The surface covered by this antibody was a patch of beta strands and neighbouring loops on the co-chaperone p23, from the PACMAD clade of grasses. It offered aromatic side chains, polar groups and stretches of open backbone.

Our target had this sequence: MIYAGWLCSPHPSTRWTQHSGFVFIVIEAPAAKDIKCILSPDGHFKFCAMGDDDLSYELDLELFDAINLEESKLTVGPRHITYLIKMADPKWWKRLLKEEGKPPAFLKIDSVSLS

The antibody's variable domains began as follows: VH: QVQLVQSGAEVKKPGASVKVSCKASGYTSPFNLISWVRQAPGQGLEWMGVINNDLLPKYAQKLQGRVTMTTDTSTSTAYMELRSLRSDDTAVYYCARDSYYGMGVWGQGTTVTVSS VL: DIQMTQSPSSLSASVGDRVTITCRASEDIDEGLSWYQQKPGKAPKLLIYAADNLQTGVPSRFSGSGSGTDFTLTISSLQPEDFATYYCQQRDTSPTFGQGTKLEIK

Structure prediction before any mutation:
Amino acid sequence: MIYAGWLCSPHPSTRWTQHSGFVFIVIEAPAAKDIKCILSPDGHFKFCAMGDDDLSYELDLELFDAINLEESKLTVGPRHITYLIKMADPKWWKRLLKEEGKPPAFLKIDSVSLS
Amino acid sequence: QVQLVQSGAEVKKPGASVKVSCKASGYTSPFNLISWVRQAPGQGLEWMGVINNDLLPKYAQKLQGRVTMTTDTSTSTAYMELRSLRSDDTAVYYCARDSYYGMGVWGQGTTVTVSS
Amino acid sequence: DIQMTQSPSSLSASVGDRVTITCRASEDIDEGLSWYQQKPGKAPKLLIYAADNLQTGVPSRFSGSGSGTDFTLTISSLQPEDFATYYCQQRDTSPTFGQGTKLEIK
């Protein structure tokens, strides 16, 4: 839904990983306030926040599979926001998003550097 | 560059506890997933558990009730404590930075010997 | 728990040989499998992730294949430094290792 007077919102840099039947999502939204984060059991993930200079951050993602909301935990930190998401059916996810293909540029897998 | 440096070798008697530390340097990931793996002499690798700060440790079922994993984010250090030690807990204990890809960075290992 | 069975338990091969090590999962793990190399007295080293992706810095003679329950690590031309024990690891829930395959170079 387009808010009156705003036609463009930046997608915050977002990283993810998985382990032990959980998905970990980290959102870089520094100085975020008025945070709204909505996770539906069927895997719809929506994020809204206000940043510096009245910049708004938005994410609207369809996750790979269903999740267990009651066992999931949102943590708001000074530099980033972390969502620990319990998979409804714990299994290895080949990708974060339900849609196949190349993920959006703002979304990447967290990895370990060799150097 | 990312490095994991573990505490030194330990010799313990049956029934005691041991606490091994694993300090990260150059580590910048906000996930900070650390797994612990042990290897008894001449044996294969055994995953012990994983910790992500204080969000959720998860332990191998075999060790549930005897192991505690914690982190100290101010010093970038992970800890693994194994209680009620038995002789078959004699092993090299490794910490490893864990991720989607697997365990890409490993500590040097800590030898724990449990003997009478 | 998902059990991982490696074959063979050990093998001897000559420099230049093509070596194949297999790993079978007790249930479908899709592509959630990693391979590790461990030399005596050293920590394991990650070689292959997500079944067939080569980790950065690993020589191209190493390759992985498979999905579901059957997986293969291949060394296309064995080198003296490849003497080691190799482990597969499933990445599904509680990540368990195979029992290992000891590769001896003749």

I'll label antibody residues heavy or light, and any residue without that label is the target's. Numbering is sequential along each chain. All structures and binding effects here were computed, so experiments might tell a different story.

We began with heavy Val50→Ile, at a CDR-H2 position that rested against the target's His19. The substitution was predicted to diminish binding, and the starting design stayed. No reliable pose emerged, so we could only suspect that there was little room for an extra methyl group.

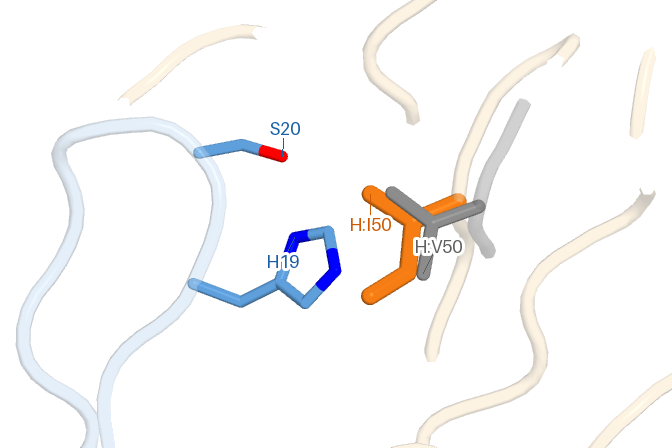
Heavy Val50→Ile is shown with the old side chain in gray, the new one in orange, and target His19 and Ser20 in blue. Each close-up shows one of several predicted models, with close polar atoms joined by dashes; the text goes by what most predictions agree on, which may be fewer bonds.

The second trial combined heavy Ser29→Ala, heavy Leu55→Ile and heavy Leu56→Val. The serine, in CDR-H1, grazed Asp110; in CDR-H2, the first leucine lay against Lys73 and Leu84, while the second had no lasting partner. Together they were predicted to be damaging. The antibody could not be placed with confidence, leaving the cause unresolved.

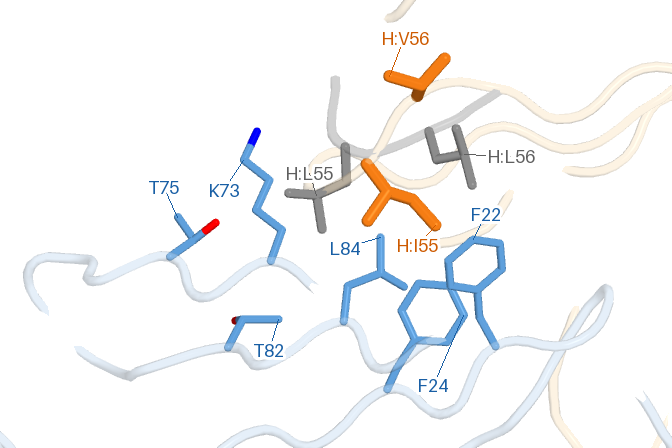
Heavy Leu55→Ile and heavy Leu56→Val are overlaid on the earlier pose near target Phe22, Phe24, Lys73 and Leu84.

Next came heavy Tyr100→Thr in CDR-H3. The tyrosine touched Trp16, Gln18, Trp92 and Ile109, and its backbone hydrogen-bonded to Thr17. This was predicted to boost binding greatly, and it became the best design so far. Threonine gave up Trp16 but kept the rest, adding hydrogen bonds to Thr17 and the Gln18 backbone. Its short side chain probably put a hydroxyl just where the strand could use one. Among other shifts, light Arg91 met Trp92 and heavy Asn52 left Phe24.

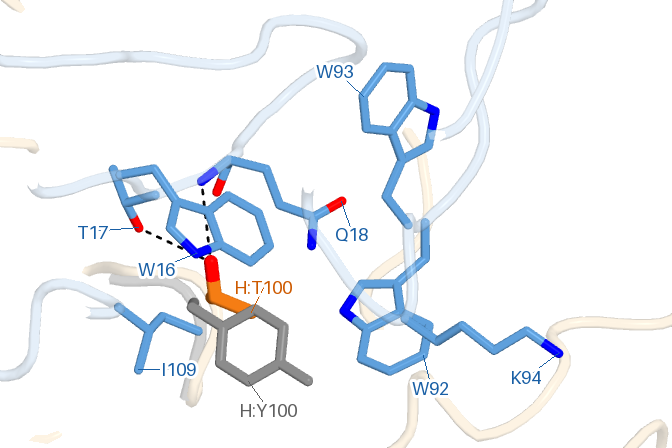
Heavy Tyr100→Thr appears among target Trp16, Thr17, Gln18, Trp92 and Ile109.

Built on that design, heavy Leu33→Arg replaced a CDR-H1 side chain nestled against His19 and Phe24. Predicted binding diminished sharply. There was no trustworthy pose, but a long, charged residue plausibly fitted poorly between those rings.

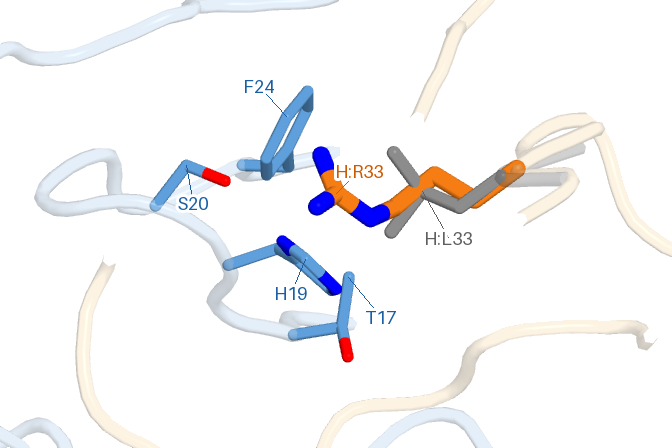
Heavy Leu33→Arg is superimposed on the earlier pose beside target His19 and Phe24.

The fifth trial made heavy Thr100→Gln, heavy Val105→Asn and light Arg91→Phe. The threonine held Thr17 and Gln18, the valine brushed Val112 and Leu114, and the arginine leaned on Trp92. The model judged the set damaging to binding. Glutamine reached Trp16 and hydrogen-bonded to Gln18, asparagine skimmed Val112, and phenylalanine stayed on Trp92. Losing threonine's side-chain bonds may have mattered, although that substitution was not isolated.

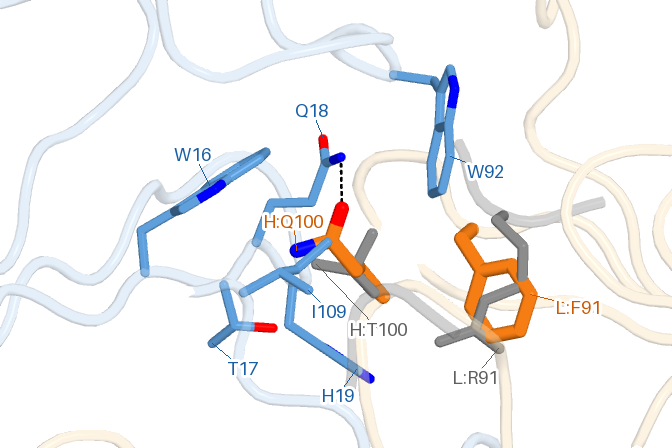
Heavy Thr100→Gln and light Arg91→Phe are drawn with target Trp16, Thr17, Gln18 and Trp92.

Over in CDR-L1, light Ile29→Leu altered a residue with only a glancing contact to Trp92. It was predicted to be severely damaging, and no dependable pose was found. So faint a contact did not explain this; perhaps isoleucine's branching supported the loop's shape.

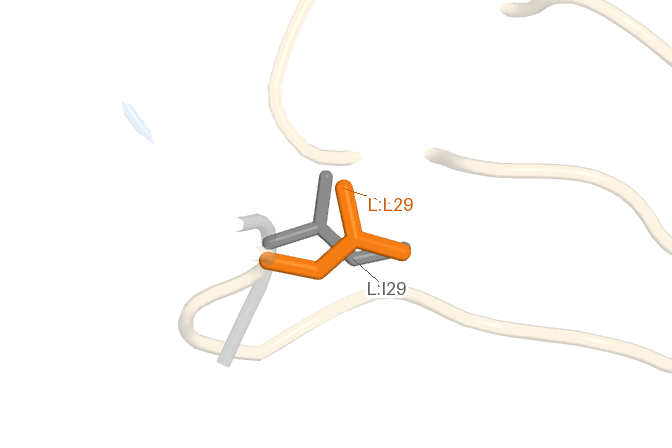
Light Ile29→Leu is laid onto the earlier pose, with no target residue near enough to draw.

The seventh trial joined heavy Leu33→Arg with heavy Ser35→Lys and heavy Tyr101→Gly. The leucine contacted His19 and Phe24, the serine just reached His19, and the tyrosine covered Ile109 and Ser111. Binding was predicted to diminish greatly, with no clear placement of the antibody. The arginine had been enough to do that alone, so we learned little about its companions.

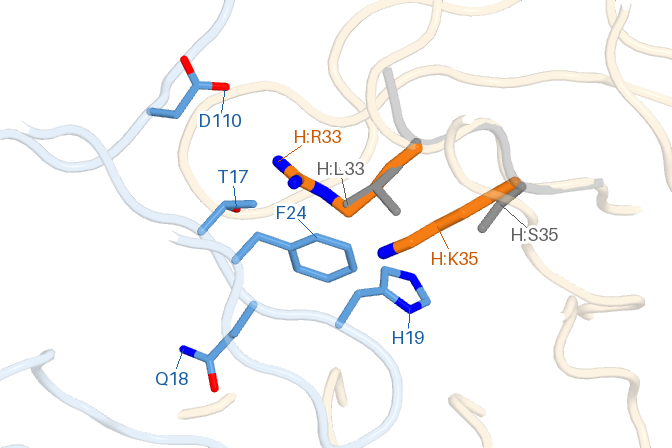
Heavy Leu33→Arg and heavy Ser35→Lys are overlaid on the earlier pose near target Thr17, His19 and Phe24.

Then came light Gln55→Leu in CDR-L2, where glutamine lay against Leu114. Predicted binding was essentially unchanged, and the substitution was not kept. Leucine met the same partner, suggesting that this contact did not need an amide.

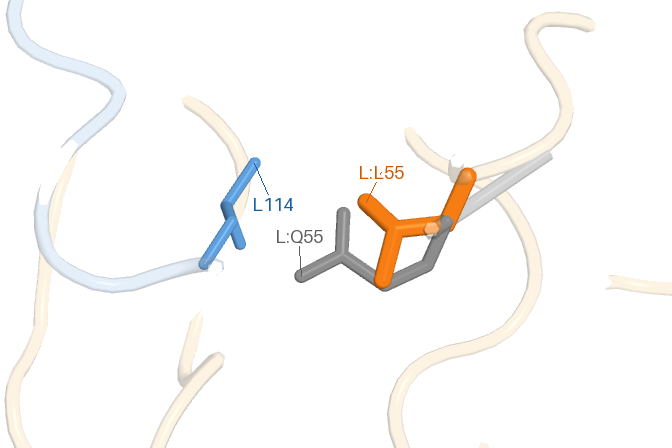
Light Gln55→Leu is shown beside target Leu114.

The ninth trial brought heavy Asp54→Leu, heavy Gly104→Lys and light Asp30→Ser. The heavy aspartate sat loosely by Lys73, Thr75, Thr82 and Leu84, the glycine grazed Leu114, and the light aspartate formed a salt bridge with Lys94. The combination was predicted to be tolerated, without displacing the best design so far. Leucine settled on Phe24 and Thr82, and lysine on Val112, while the salt bridge vanished. Those gains and losses may have cancelled.

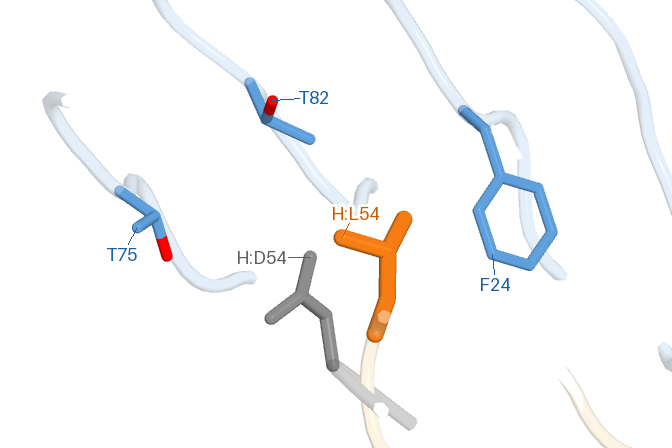
Heavy Asp54→Leu appears with target Phe24, Thr75 and Thr82.

Back in CDR-H3, heavy Tyr101→Phe removed the hydroxyl from the ring lying on Ile109 and Ser111. The prediction was strongly damaging, with no settled pose. The tyrosine had shown no hydrogen bond to the target, so its contacts left this unexplained.

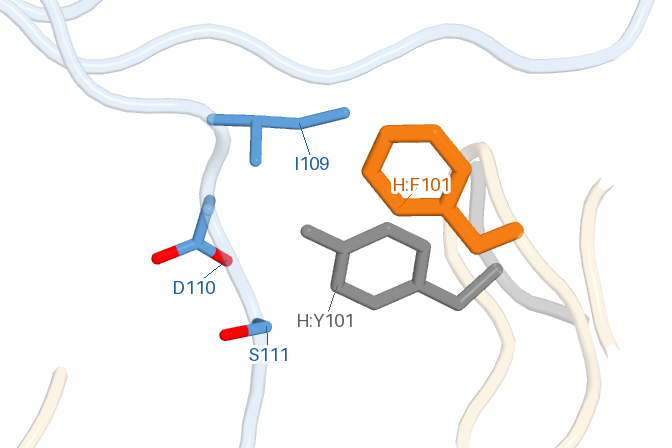
Heavy Tyr101→Phe is superimposed on the earlier pose by target Ile109, Asp110 and Ser111.

With heavy Lys58→Leu, we turned to a CDR-H2 residue that touched Ser20. This was predicted to be advantageous and was carried forward. Leucine lay against Phe22 instead, and a nonpolar side chain probably suited that ring better than a charged one. Nearby, heavy Asn52 regained Phe24, while heavy Leu55 let go of Phe22.

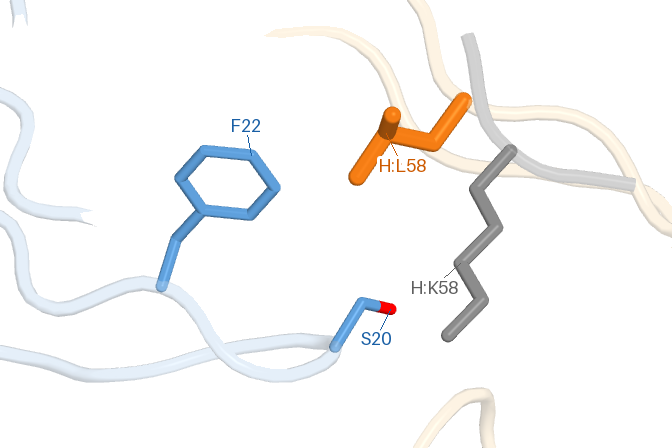
Heavy Lys58→Leu is drawn next to target Ser20 and Phe22.

The twelfth trial combined heavy Pro57→Thr, heavy Tyr101→Gly and light Asp92→Ser. The proline had no regular target contact, and the tyrosine now touched Ile109, Ser111 and Leu114. The aspartate, in CDR-L3, met Lys91 and hydrogen-bonded to the Trp92 backbone. The trio was predicted to boost binding, and all three entered the best design so far.

Glycine made a backbone-to-backbone hydrogen bond with Ser111, serine preserved the bond to Trp92, and threonine found no steady partner. Heavy Leu56 also gained Phe22. Removing the tyrosine ring may have let the backbones approach, but no single substitution could take the credit.

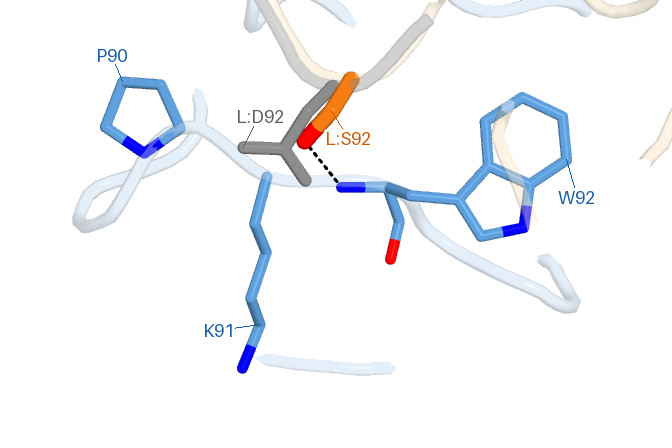
Light Asp92→Ser is shown with target Pro90, Lys91 and Trp92.

From there came heavy Ser99→Tyr, heavy Gly101→Gln and light Thr93→Ser. The heavy serine hydrogen-bonded to the backbone of Ser111 and Val112, the glycine to that of Ser111, and the threonine brushed Ser20 and Pro90. The predicted effect was neutral, and none was retained. Tyrosine spread over Asp110, Ser111 and Val112, glutamine touched Ser111, and the new serine grazed Ser20. Added packing perhaps compensated for the lost hydrogen bonds.

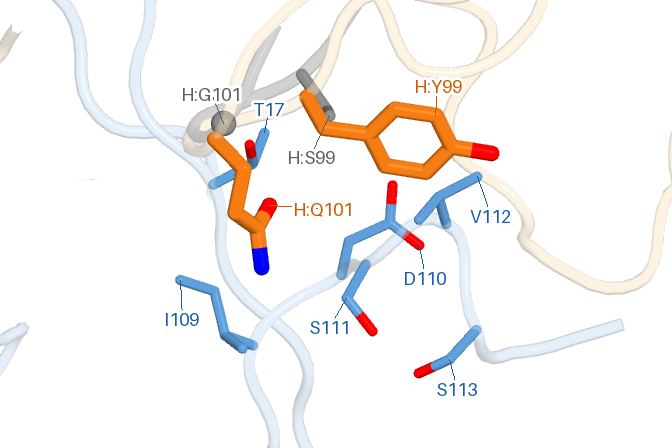
Heavy Ser99→Tyr and heavy Gly101→Gln appear along target Asp110, Ser111 and Val112.

The fourteenth trial paired heavy Asn52→His with two reversions, heavy Thr100→Tyr and light Ser92→Asp. The asparagine rested on Phe24, the threonine bonded to Thr17 and Gln18, and the serine to the Trp92 backbone. Modelled binding diminished. Histidine kept Phe24 and aspartate kept the bond to Trp92, but tyrosine lacked threonine's side-chain hydrogen bonds. Given the third trial, that was a likely contributor.

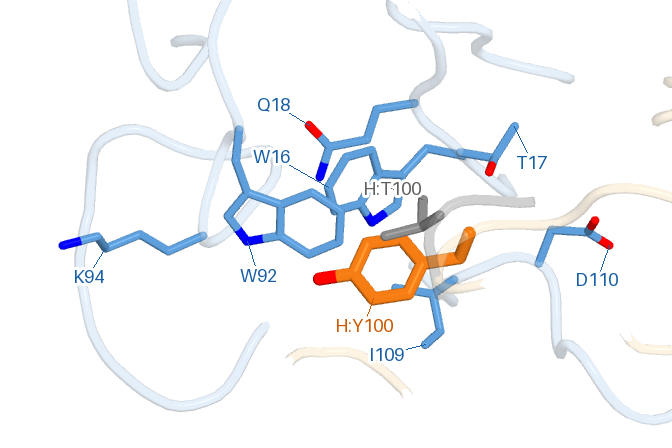
Heavy Thr100→Tyr is drawn among target Trp16, Thr17, Gln18 and Trp92.

In CDR-L1, light Gly32→Tyr added a ring where glycine had only skimmed Trp92. This was predicted to be highly damaging. Tyrosine did lie against Trp92, but heavy Thr100 lost its backbone bond to Thr17 and its bond to the Gln18 backbone, and heavy Trp47 lost His19. The bulk probably nudged the heavy chain out of position.

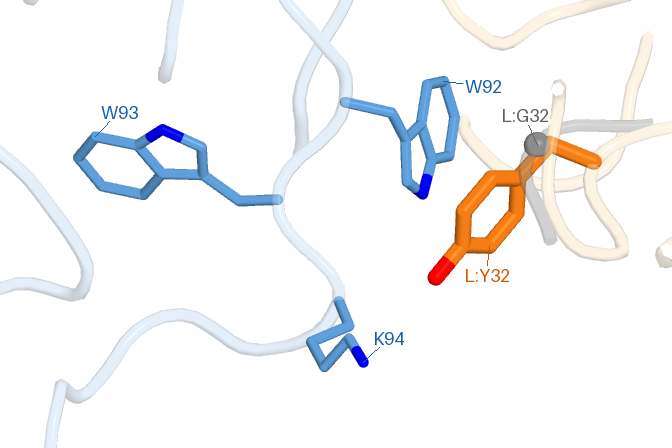
Light Gly32→Tyr is shown near target Trp92, Trp93 and Lys94.

So the best design overall came from the twelfth trial, and it was predicted to bind far better than the start. It carried heavy Pro57→Thr, heavy Lys58→Leu, heavy Tyr100→Thr, heavy Tyr101→Gly and light Asp92→Ser.

Its sequence was: VH: QVQLVQSGAEVKKPGASVKVSCKASGYTSPFNLISWVRQAPGQGLEWMGVINNDLLTLYAQKLQGRVTMTTDTSTSTAYMELRSLRSDDTAVYYCARDSTGGMGVWGQGTTVTVSS VL: DIQMTQSPSSLSASVGDRVTITCRASEDIDEGLSWYQQKPGKAPKLLIYAADNLQTGVPSRFSGSGSGTDFTLTISSLQPEDFATYYCQQRSTSPTFGQGTKLEIK

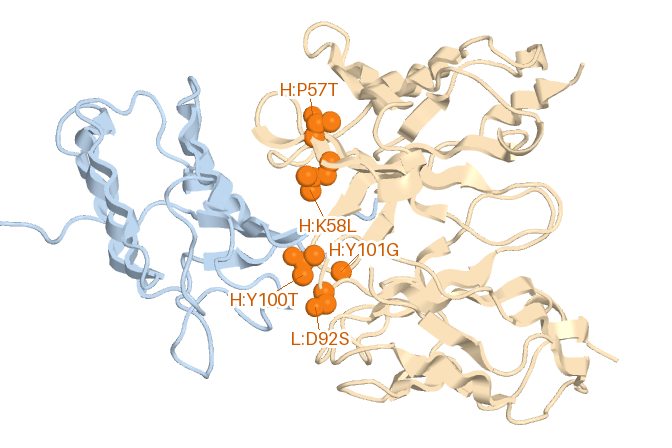
The final complex has the target in pale blue, the antibody in pale orange, and side chains that differ from the start as orange spheres.

What, then, did this target want? Above all, the predictions favored a small hydroxyl-bearing residue, threonine, at heavy 100, bonding to Thr17 and Gln18. Beside it, heavy Ser99 and heavy Gly101 held the backbone around Ser111, though larger residues were tolerated in combination.

They also favored nonpolar cover for the strands: heavy Phe31 across Trp16, Phe24 and Val26, heavy Leu33 on Phe24, heavy Leu58 on Phe22, and compact heavy Val50 on His19, which also hydrogen-bonded to heavy Asp98. The light chain surrounded Trp92, with light Arg91 against it, light Ser92 bonding to its backbone and light Gly32 leaving room.

The predictions argued against arginine at heavy 33, bulk at light 32, and assuming that conservative substitutions were safe at heavy 50, heavy 101 or light 29. Above any extra packing, they favored keeping the hydrogen bonds to Thr17 and Gln18 intact.